# Mutational analysis of an antibody Fv modelled against a DUF4286 family protein

The target is a bacterial DUF4286 family protein: MIINTTFHVAYEVEPDFKKWILNTYIPYANVDCGLSDPLFMRILADMEGGTGYAVQLKSASVEATEQWLECQQPVKLAEMSSIWADKVMYFTTIMEEVAP

The starting Fv is: VH: EVKLHQSGAELVNPGASVKISCKAPGYTFNLYFMEWVKQRPGHGLEWIGEIDIGEGDTNYNEKFKDKATFTADTSSNTAYMQLSSLTSDDSAVYYCAKFTTGYWGQGTTVTVSS VL: DIELTQSPSSMYASLGERVTITCKASQDVGKILNWFQQKPGKSPKTLIYHANKLVDGVPSRFSGSGSGQDYSLIISSLEFEDMGIYYCLQDLGSIDTFGGGTKLELK

Modelled complex:
């Protein structure tokens, strides 16, 4: 299963956000939480007031996905929100690969 | 064993430039930012800036933006710092580091002759 | 820039004592605060990252705590090898900041 989180990041915090994703969020998801194959992508569509980013993580099971969404991701998103408030907004989508 | 290896000590004339290398072999996923730190004799640690080795993005301490220039070679996992227009205030030990992994270079002493 | 204020700037302590070094940030750093030790003539060494995570190979007598703006490094029982200078660093965003350092000397 693929867990995609899309972030809308105000321009003024974008350099700080990119570093936090690479140094804190992705290592937490991968090393501490066991999610795999992280991708960190810039969304090329024009977004008003900021830049869009996506982080994709692979989950081995429904149980791992639920653990991430309910118990693990909220910890890091709360830390993010305490620092940047509404300058970083997000939403998460769960996806399954459909073979080409 | 993963280890940061810096280039050797430099003795240079005022007004010259020097380029310090920092190699981090066998390490690709966690090589997104390399940190550069200055320490003058008898002084504390001073952050110069950082480079994302993969994308080449840089962040500089404002104090050093006209002094230091970072580059990287992803094929060799090597970061570089060039110091320009050297003065006696630039005489120091310079470190590269990955702060969260405990990886610090051995330091490169730069001595600017008077 | 985010300023870090370390306290004390220097101290003496006896073997076996509990030592606490503090680092106060000028704003919330989200626990993205690291602790380093530097012995004379040596490169710095990371002890604690992200406020409370111990780097592999660092003795368990070292621990870190704190959140928001207030952080501490704790040595539960001081040993001879712990003498040196301790630095905090915030690594929250694009600009990092070191604290001024705390010199720890054996009494």
């Amino acid at each position: 299963m693929i867990i995609n989180t899309t972030f809308h990041v105000a321009y003024e915090v974008e350099p700080d956000f990119k570093k936090w994703i690479l140094n804190t969020y992705i290592p937490y998801a991968n090393v501490d939480c066991g999610l795999s194959d992280p991708l960190f992508m810039r969304i090329l569509a024009d977004m008003e007031g900021g830049t869009g980013y996506a982080v994709q993580l692979k989950s081995a099971s429904v149980e791992a996905t639920e653990q991430w969404l309910e118990c693990q991701q909220p910890v890091k998103l709360a830390e993010m929100s305490s620092i940047w408030a509404d300058k970083v907004m997000y939403f998460t989508t769960i996806m399954e690969e459909v073979a080409p | 064993e993963v280890k940061l290896h810096q280039s050797g000590a430099e003795l240079v004339n005022p007004g010259a430039s020097v380029k310090i290398s920092c190699k981090a072999p066998g390490y690709t996923f966690n090589l997104y930012f390399m940190e550069w730190v200055k320490q003058r004799p008898g002084h504390g640690l001073e952050w110069i800036g950082e480079i994302d080795i993969g994308e080449g993005d840089t962040n500089y301490n404002e104090k050093f933006k006209d002094k230091a220039t970072f580059t990287a070679d992803t094929s060799s996992n090597t970061a570089y710092m060039q110091l320009s227009s050297l003065t006696s205030d630039d005489s120091a030990v310079y470190y590269c580091a990955k702060f969260t992994t405990g990886y610090w270079g051995q330091g490169t002493t730069v001595t600017v002759s008077s | 820039d985010i300023e870090l204020t370390q306290s004390p700037s220097s101290m003496y302590a006896s073997l076996g004592e509990r030592v606490t070094i503090t680092c106060k940030a000028s704003q919330d750093v989200g626990k993205i605060l690291n602790w380093f030790q530097q012995k004379p003539g040596k490169s710095p060494k990371t002890l604690i990252y992200h406020a409370n995570k111990l780097v592999d190979g660092v003795p368990s007598r070292f621990s870190g705590s704190g959140s928001g703006q207030d952080y501490s490094l704790i040595i539960s029982s001081l040993e001879f090898e712990d003498m040196g200078i301790y630095y905090c660093l915030q690594d929250l965003g694009s600009i990092d900041t070191f604290g001024g350092g705390t010199k720890l000397e054996l009494k």

The site is mainly helical, comprising residues between Pro15 and Asp32 and between Lys76 and Ile83, with a loop and strand at its edge. Fv residues carry the prefix H: (heavy) or L: (light) and are numbered sequentially along each chain; unprefixed residues belong to the target. All structures and effects described here are predictions, with no binding measurements behind them.

Initially, H:Glu50, L:Asp91 and L:Asp96 form salt bridges with Lys19, while H:Asp57 pairs with Lys18 and L:Lys53 with Asp32. Each mutant is built on, and compared with, the baseline: the best design so far.

## 1. L:p.Gly93Thr

Placed in the starting design, L:p.Gly93Thr favorably shifts predicted binding. This CDR-L3 position keeps its backbone hydrogen bond to Lys19 and now packs against Asp16, while H:Phe33 gains a backbone hydrogen bond to Asn23. Threonine plausibly adds surface and steadies the loop. The mutant becomes the baseline.

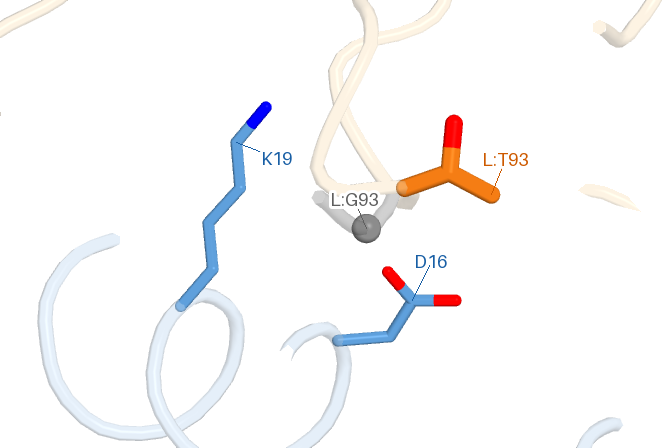
L:p.Gly93Thr beside Asp16 and Lys19, with the old side chain gray, the new one orange and target residues blue. Here and below, any dashes link polar atoms that lie close in one sampled model; the text goes by what most predictions agree on, which may be fewer bonds.

## 2. L:p.Lys31Asn

Between the baseline and L:p.Lys31Asn, neither is predicted to be the better binder. This CDR-L1 position makes no lasting target contact with either side chain, so its charge appears dispensable. Lysine stays.

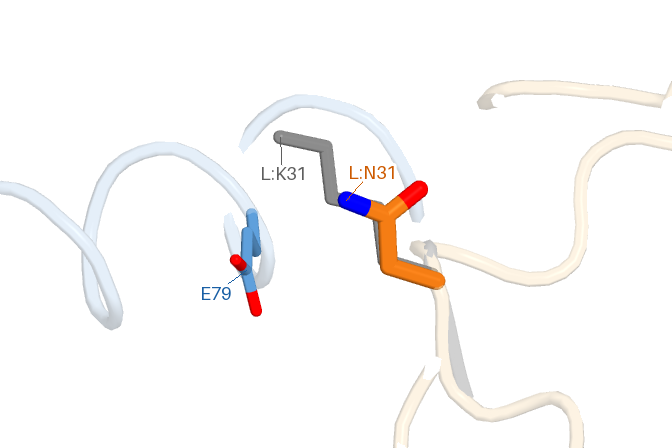
L:p.Lys31Asn near Glu79.

## 3. L:p.Lys31Asn/L:p.Lys53Trp

Upon L:p.Lys31Asn/L:p.Lys53Trp, the complex is predicted to form less readily. In the baseline, L:Lys53 of CDR-L2 pairs with Asp32, despite the like charge of nearby Lys76. The mutant cannot be placed reliably, so its contacts are unknown. Since L:p.Lys31Asn alone is neutral, the bulky, uncharged tryptophan is the likely cause. Both mutations are dropped.

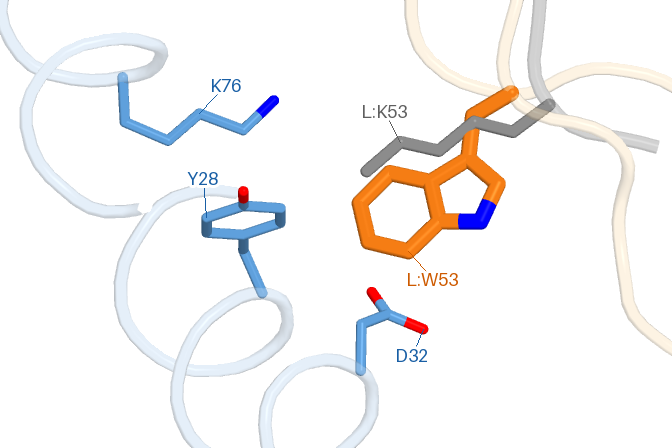
L:p.Lys53Trp with Tyr28, Asp32 and Lys76.

## 4. L:p.Asp91Asn

With L:p.Asp91Asn, predicted engagement of the target remains about steady. This CDR-L3 residue exchanges its salt bridge to Lys19 for a hydrogen bond to Asn23, which may compensate. The baseline is unchanged.

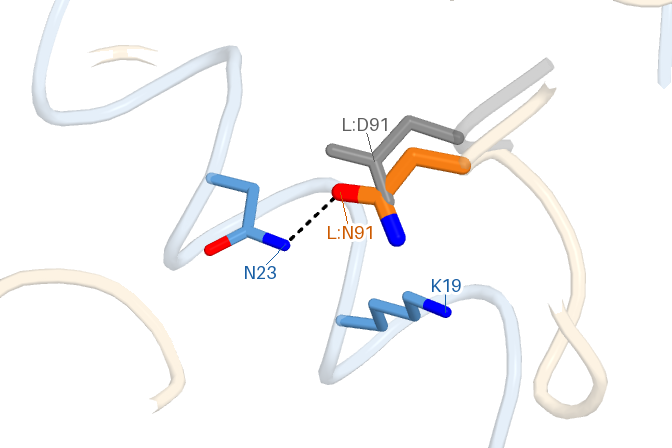
L:p.Asp91Asn with Lys19 and Asn23.

## 5. L:p.Ser94Tyr

Versus the baseline, L:p.Ser94Tyr is predicted to be an equally good binder. Tyrosine preserves the CDR-L3 backbone hydrogen bond to Asp16 and adds packing on Pro15. There seems to be room for a ring, but no clear benefit, and serine stays.

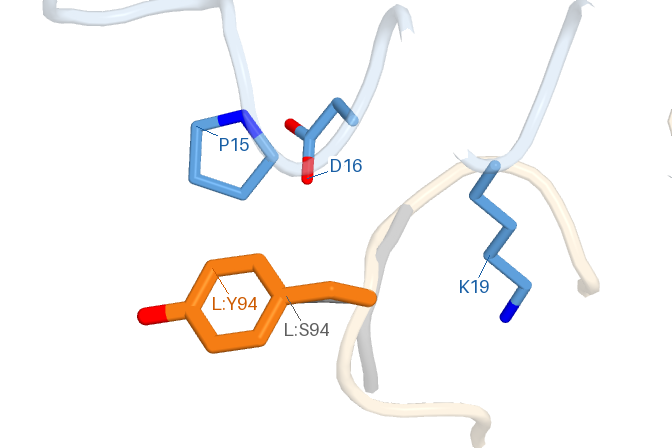
L:p.Ser94Tyr with Pro15, Asp16 and Lys19.

## 6. H:p.Tyr32Asn/H:p.Glu35Gln/L:p.Asp96Asn

Together, H:p.Tyr32Asn/H:p.Glu35Gln/L:p.Asp96Asn leave predicted binding about where it was. In CDR-H1, H:32 stops packing on Pro27, H:35 loses its slight contact with Asn23, and H:Phe33 loses its hydrogen bond. In CDR-L3, the L:96 salt bridge to Lys19 becomes a hydrogen bond, while elsewhere L:Asp28 gains one to Ser82. Individual effects may cancel, and none of the three is retained.

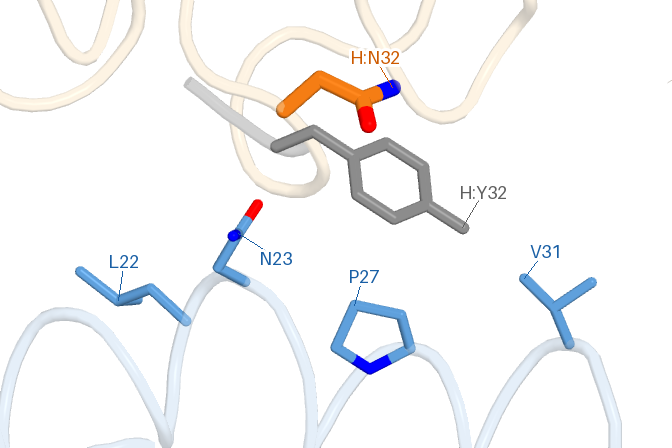
H:p.Tyr32Asn with Leu22, Asn23, Pro27 and Val31.

## 7. L:p.Asp96Ser

Of the baseline and L:p.Asp96Ser, the mutant is the better predicted binder. A hydrogen bond to Lys19 replaces the salt bridge, and H:Asp52 now packs on Leu22. With other carboxylates already around Lys19, a small neutral partner may reduce repulsion and the cost of shedding water. The mutation is carried forward.

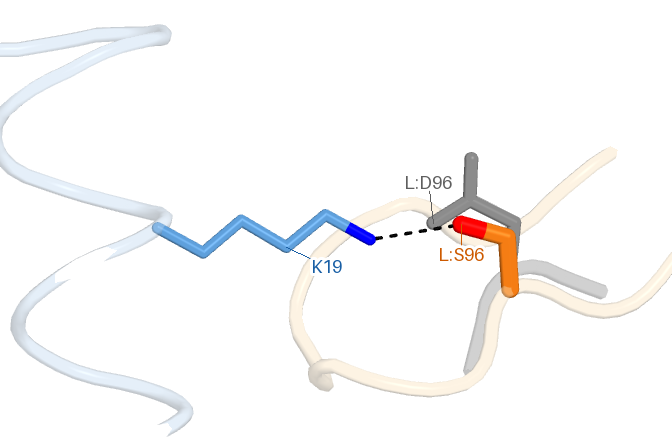
L:p.Asp96Ser beside Lys19.

## 8. H:p.Tyr32Met

Upon H:p.Tyr32Met, the modelled complex forms less readily. Tyrosine packs on Asn23 and Pro27, whereas methionine only grazes Asn23, and H:Phe33 loses its hydrogen bond. New contacts from L:Ile32, L:Lys53 and L:Ser94 apparently do not offset the poorer fit. Tyrosine stays.

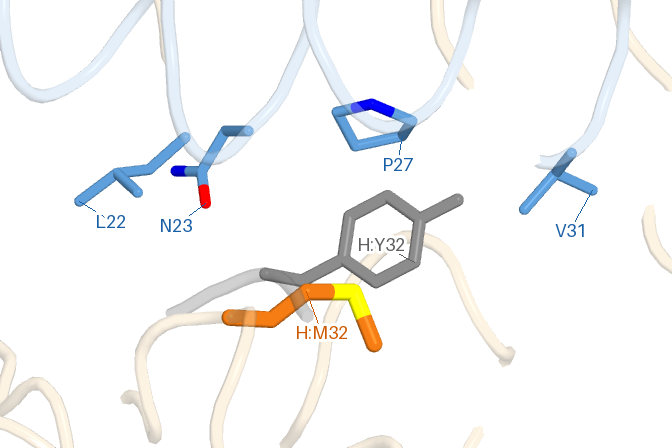
H:p.Tyr32Met with Leu22, Asn23, Pro27 and Val31.

## 9. L:p.Asp91Thr

With L:p.Asp91Thr, predicted engagement fades. The salt bridge to Lys19 dwindles to a marginal contact, and H:Tyr32 and H:Phe33 lose interactions with Asn23, although L:Lys53 regains its Asp32 salt bridge. Unlike asparagine, tested on an earlier baseline, threonine finds no replacement hydrogen bond, which may explain the difference. Aspartate stays.

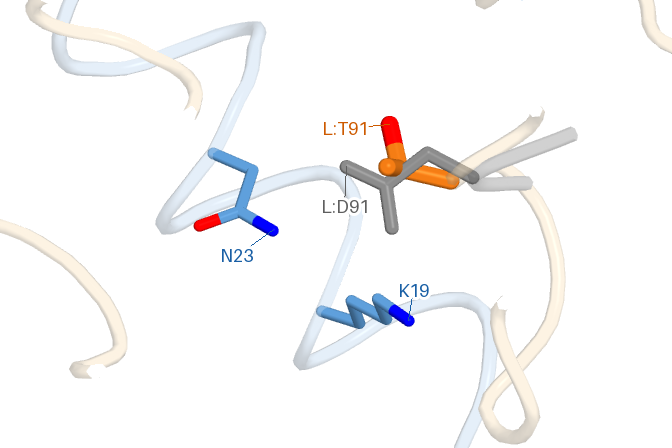
L:p.Asp91Thr with Lys19 and Asn23.

## 10. H:p.Tyr32Leu

Versus the baseline, H:p.Tyr32Leu is predicted to be the weaker binder. Leucine only brushes Leu22, Asn23 and Pro27. The H:Phe33 hydrogen bond and H:Asp52 packing disappear, despite gains at L:Asp28 and L:Ile32. Hydrophobicity alone seems unable to replace tyrosine, though the neutral triple mutant containing asparagine argues against a strict need for a ring. The mutation is dropped.

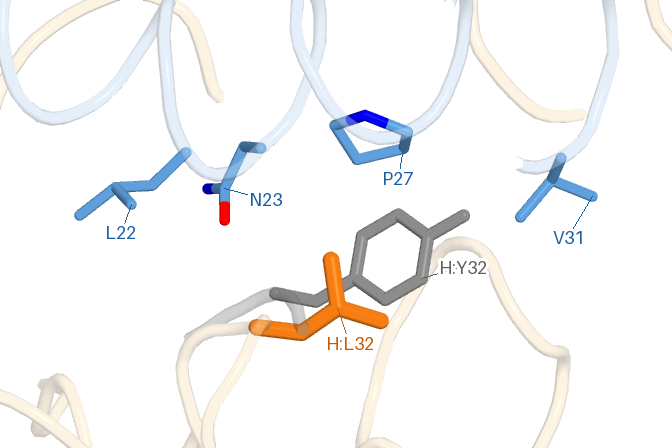
H:p.Tyr32Leu with Leu22, Asn23, Pro27 and Val31.

## 11. L:p.Gly30His

Introduced into the baseline, L:p.Gly30His shifts predicted binding favorably. Glycine in CDR-L1 scarcely reaches Ile83, whereas histidine packs against it, plausibly filling a gap. Elsewhere, H:Leu31 settles on Leu22 and Pro38, and L:Asp91 hydrogen-bonds to Asn23 as H:Tyr32 and H:Phe33 withdraw from that residue. The mutant becomes the baseline.

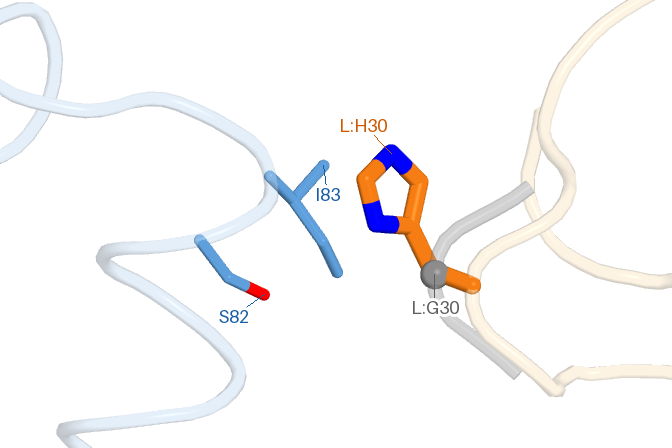
L:p.Gly30His with Ser82 and Ile83.

## 12. H:p.Tyr32Phe

Of the baseline and H:p.Tyr32Phe, neither is predicted to bind better. In this background, both rings make only a glancing contact with Leu22, so the hydroxyl appears to contribute little. The baseline stands.

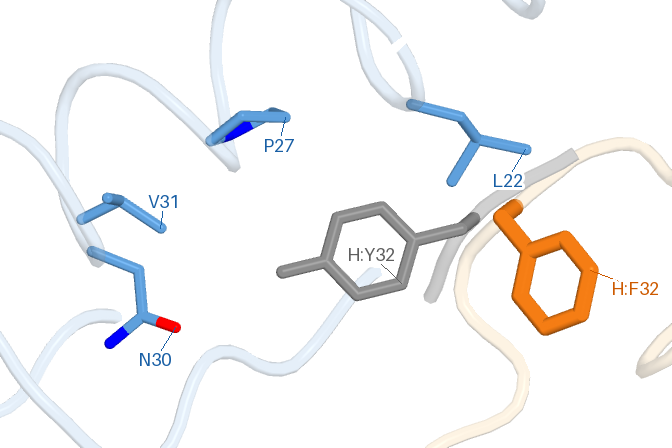
H:p.Tyr32Phe with Leu22, Pro27, Asn30 and Val31.

## 13. L:p.Ser94Gly

Upon L:p.Ser94Gly, the complex is predicted to form far less readily. Serine packs on Pro15, hydrogen-bonds to Asp16, and makes backbone hydrogen bonds with Asp16 and Lys19. Glycine keeps only the backbone bond to Asp16. Given that tyrosine is tolerated, lost packing and a looser loop are likelier causes than the missing serine hydroxyl. Serine stays.

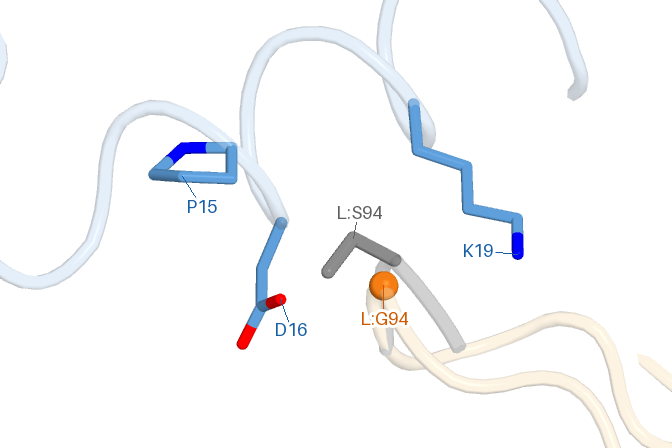
L:p.Ser94Gly with Pro15, Asp16 and Lys19.

## 14. H:p.Glu35Gln

With H:p.Glu35Gln alone, modelled engagement remains about steady. Acid and amide both lie at the limit of contact with Asn23, suggesting that this charge matters little. The mutation is not retained.

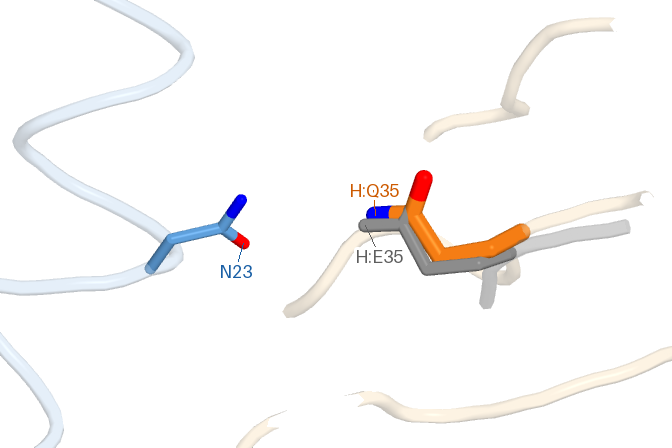
H:p.Glu35Gln near Asn23.

## 15. H:p.Thr100Ser/H:p.Thr101Asn

Versus the baseline, H:p.Thr100Ser/H:p.Thr101Asn is predicted to be the stronger binder. Neither new CDR-H3 residue holds a target contact, and H:100 loses its faint one with Asn23. L:Tyr49, however, gains a hydrogen bond to the Asn23 backbone. The benefit may be indirect and cannot be assigned to either mutation. Both are carried forward.

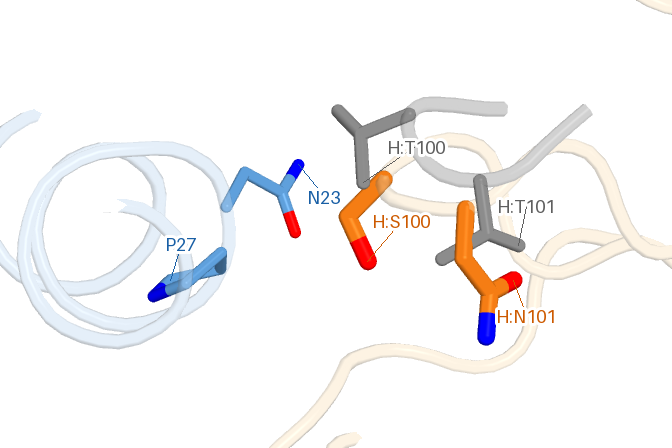
H:p.Thr100Ser/H:p.Thr101Asn near Asn23 and Pro27.

## 16. L:p.Ser94Thr

Placed in the baseline, L:p.Ser94Thr leaves predicted binding essentially unchanged. Threonine retains the Pro15 packing and backbone bond to Asp16 but loses serine's other hydrogen bonds, while H:Ser100 gains packing on Asn23 and Pro27. These changes may balance, and the baseline stands.

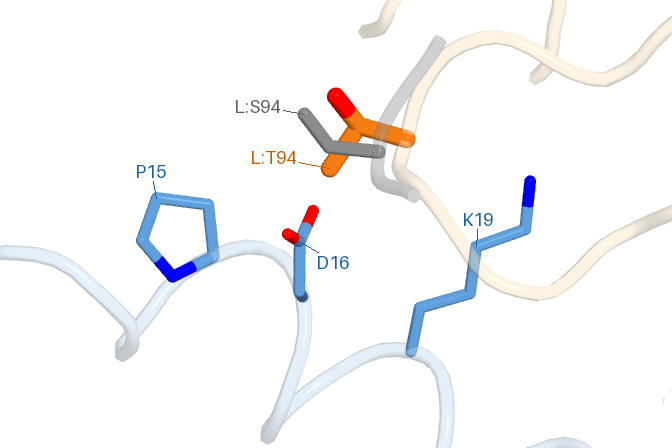
L:p.Ser94Thr with Pro15, Asp16 and Lys19.

## 17. L:p.Val29Ile/L:p.Ile32His/L:p.Ser94Thr

Of the baseline and L:p.Val29Ile/L:p.Ile32His/L:p.Ser94Thr, the mutant is the better predicted binder. Where L:Ile32 merely skims Trp20 and Ile83, histidine packs on Trp20 and Glu79 and hydrogen-bonds to Thr24 and Glu79. A polar ring suits such mixed surroundings. L:29 remains out of contact, while L:Thr94 packs on Pro15 and Asp16 and keeps both backbone bonds.

L:His30 also gains packing and a hydrogen bond with Ser82, and L:His50 a bond to Lys76, although L:Tyr49 loses its bond to Asn23. Since L:p.Ser94Thr alone is neutral, the CDR-L1 pair probably contributes, but neither member is tested separately. All three enter the baseline.

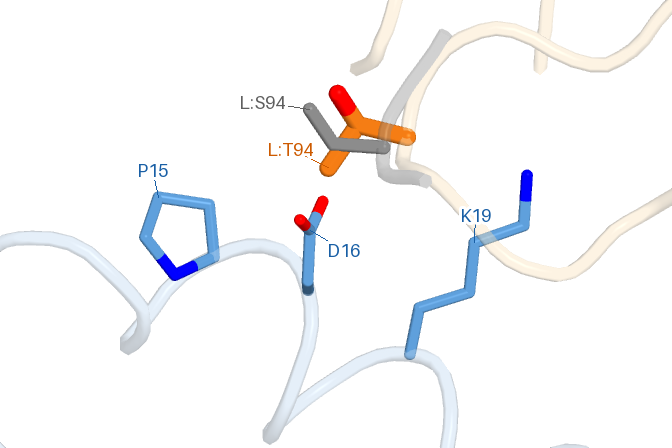
L:p.Ser94Thr with Pro15, Asp16 and Lys19.

## 18. L:p.Val55Ala

Upon L:p.Val55Ala, the complex is predicted to form about as readily. Neither side chain at this CDR-L2 position holds a target contact. L:Tyr49 gains a hydrogen bond to Asp32 as L:Lys53 stops packing on it, apparently an even exchange. Valine stays.

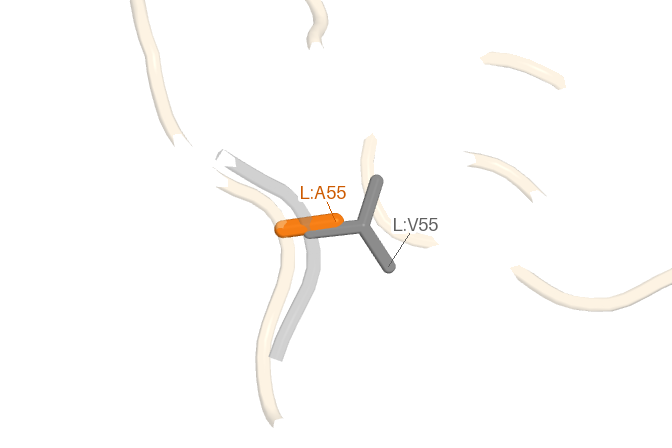
Close-up of L:p.Val55Ala, with no target residue near enough to be drawn.

## The final design and what the target favors

Mutant 17 is the best design, with a confidently modelled interface and far better predicted binding than the start. It carries H:p.Thr100Ser/H:p.Thr101Asn and L:p.Val29Ile/L:p.Gly30His/L:p.Ile32His/L:p.Gly93Thr/L:p.Ser94Thr/L:p.Asp96Ser.

Its sequence is: VH: EVKLHQSGAELVNPGASVKISCKAPGYTFNLYFMEWVKQRPGHGLEWIGEIDIGEGDTNYNEKFKDKATFTADTSSNTAYMQLSSLTSDDSAVYYCAKFSNGYWGQGTTVTVSS VL: DIELTQSPSSMYASLGERVTITCKASQDIHKHLNWFQQKPGKSPKTLIYHANKLVDGVPSRFSGSGSGQDYSLIISSLEFEDMGIYYCLQDLTTISTFGGGTKLELK

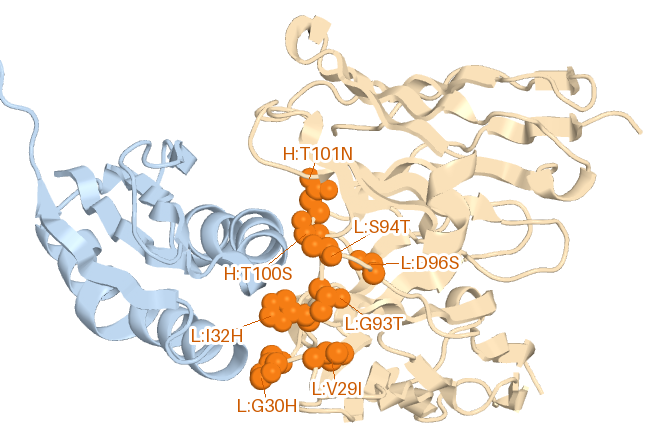
The final complex, with the target pale blue, the Fv pale orange and side chains differing from the start shown as orange spheres.

The predictions favor a binder that surrounds Lys19 with mixed chemistry: a salt bridge from H:Glu50, packing from H:Phe33, a neutral hydrogen bond from L:Ser96 and backbone bonds from L:93 and L:94. Beside Pro15 and Asp16, threonine suits L:93, while serine, threonine or tyrosine serves at L:94. Toward Trp20, Thr24 and the helix bearing Glu79 and Ile83, the preferred design places histidines at L:30 and L:32, where they both pack and hydrogen-bond alongside L:His50.

Hydrophobic contacts come from H:Leu31, on Leu22 and Pro38, and L:Leu92, on Ile83. Complementary charges complete the modelled interface, with L:Lys53 facing Asp32, H:Asp57 facing Lys18 and H:Glu55 facing Arg42; of these five positions, only L:53 is tested by mutation.

The predictions disfavor glycine at L:94 most strongly. They also argue against glycine at L:30 and L:93, aspartate at L:96, threonine at L:91, methionine or leucine at H:32 and, probably, tryptophan at L:53.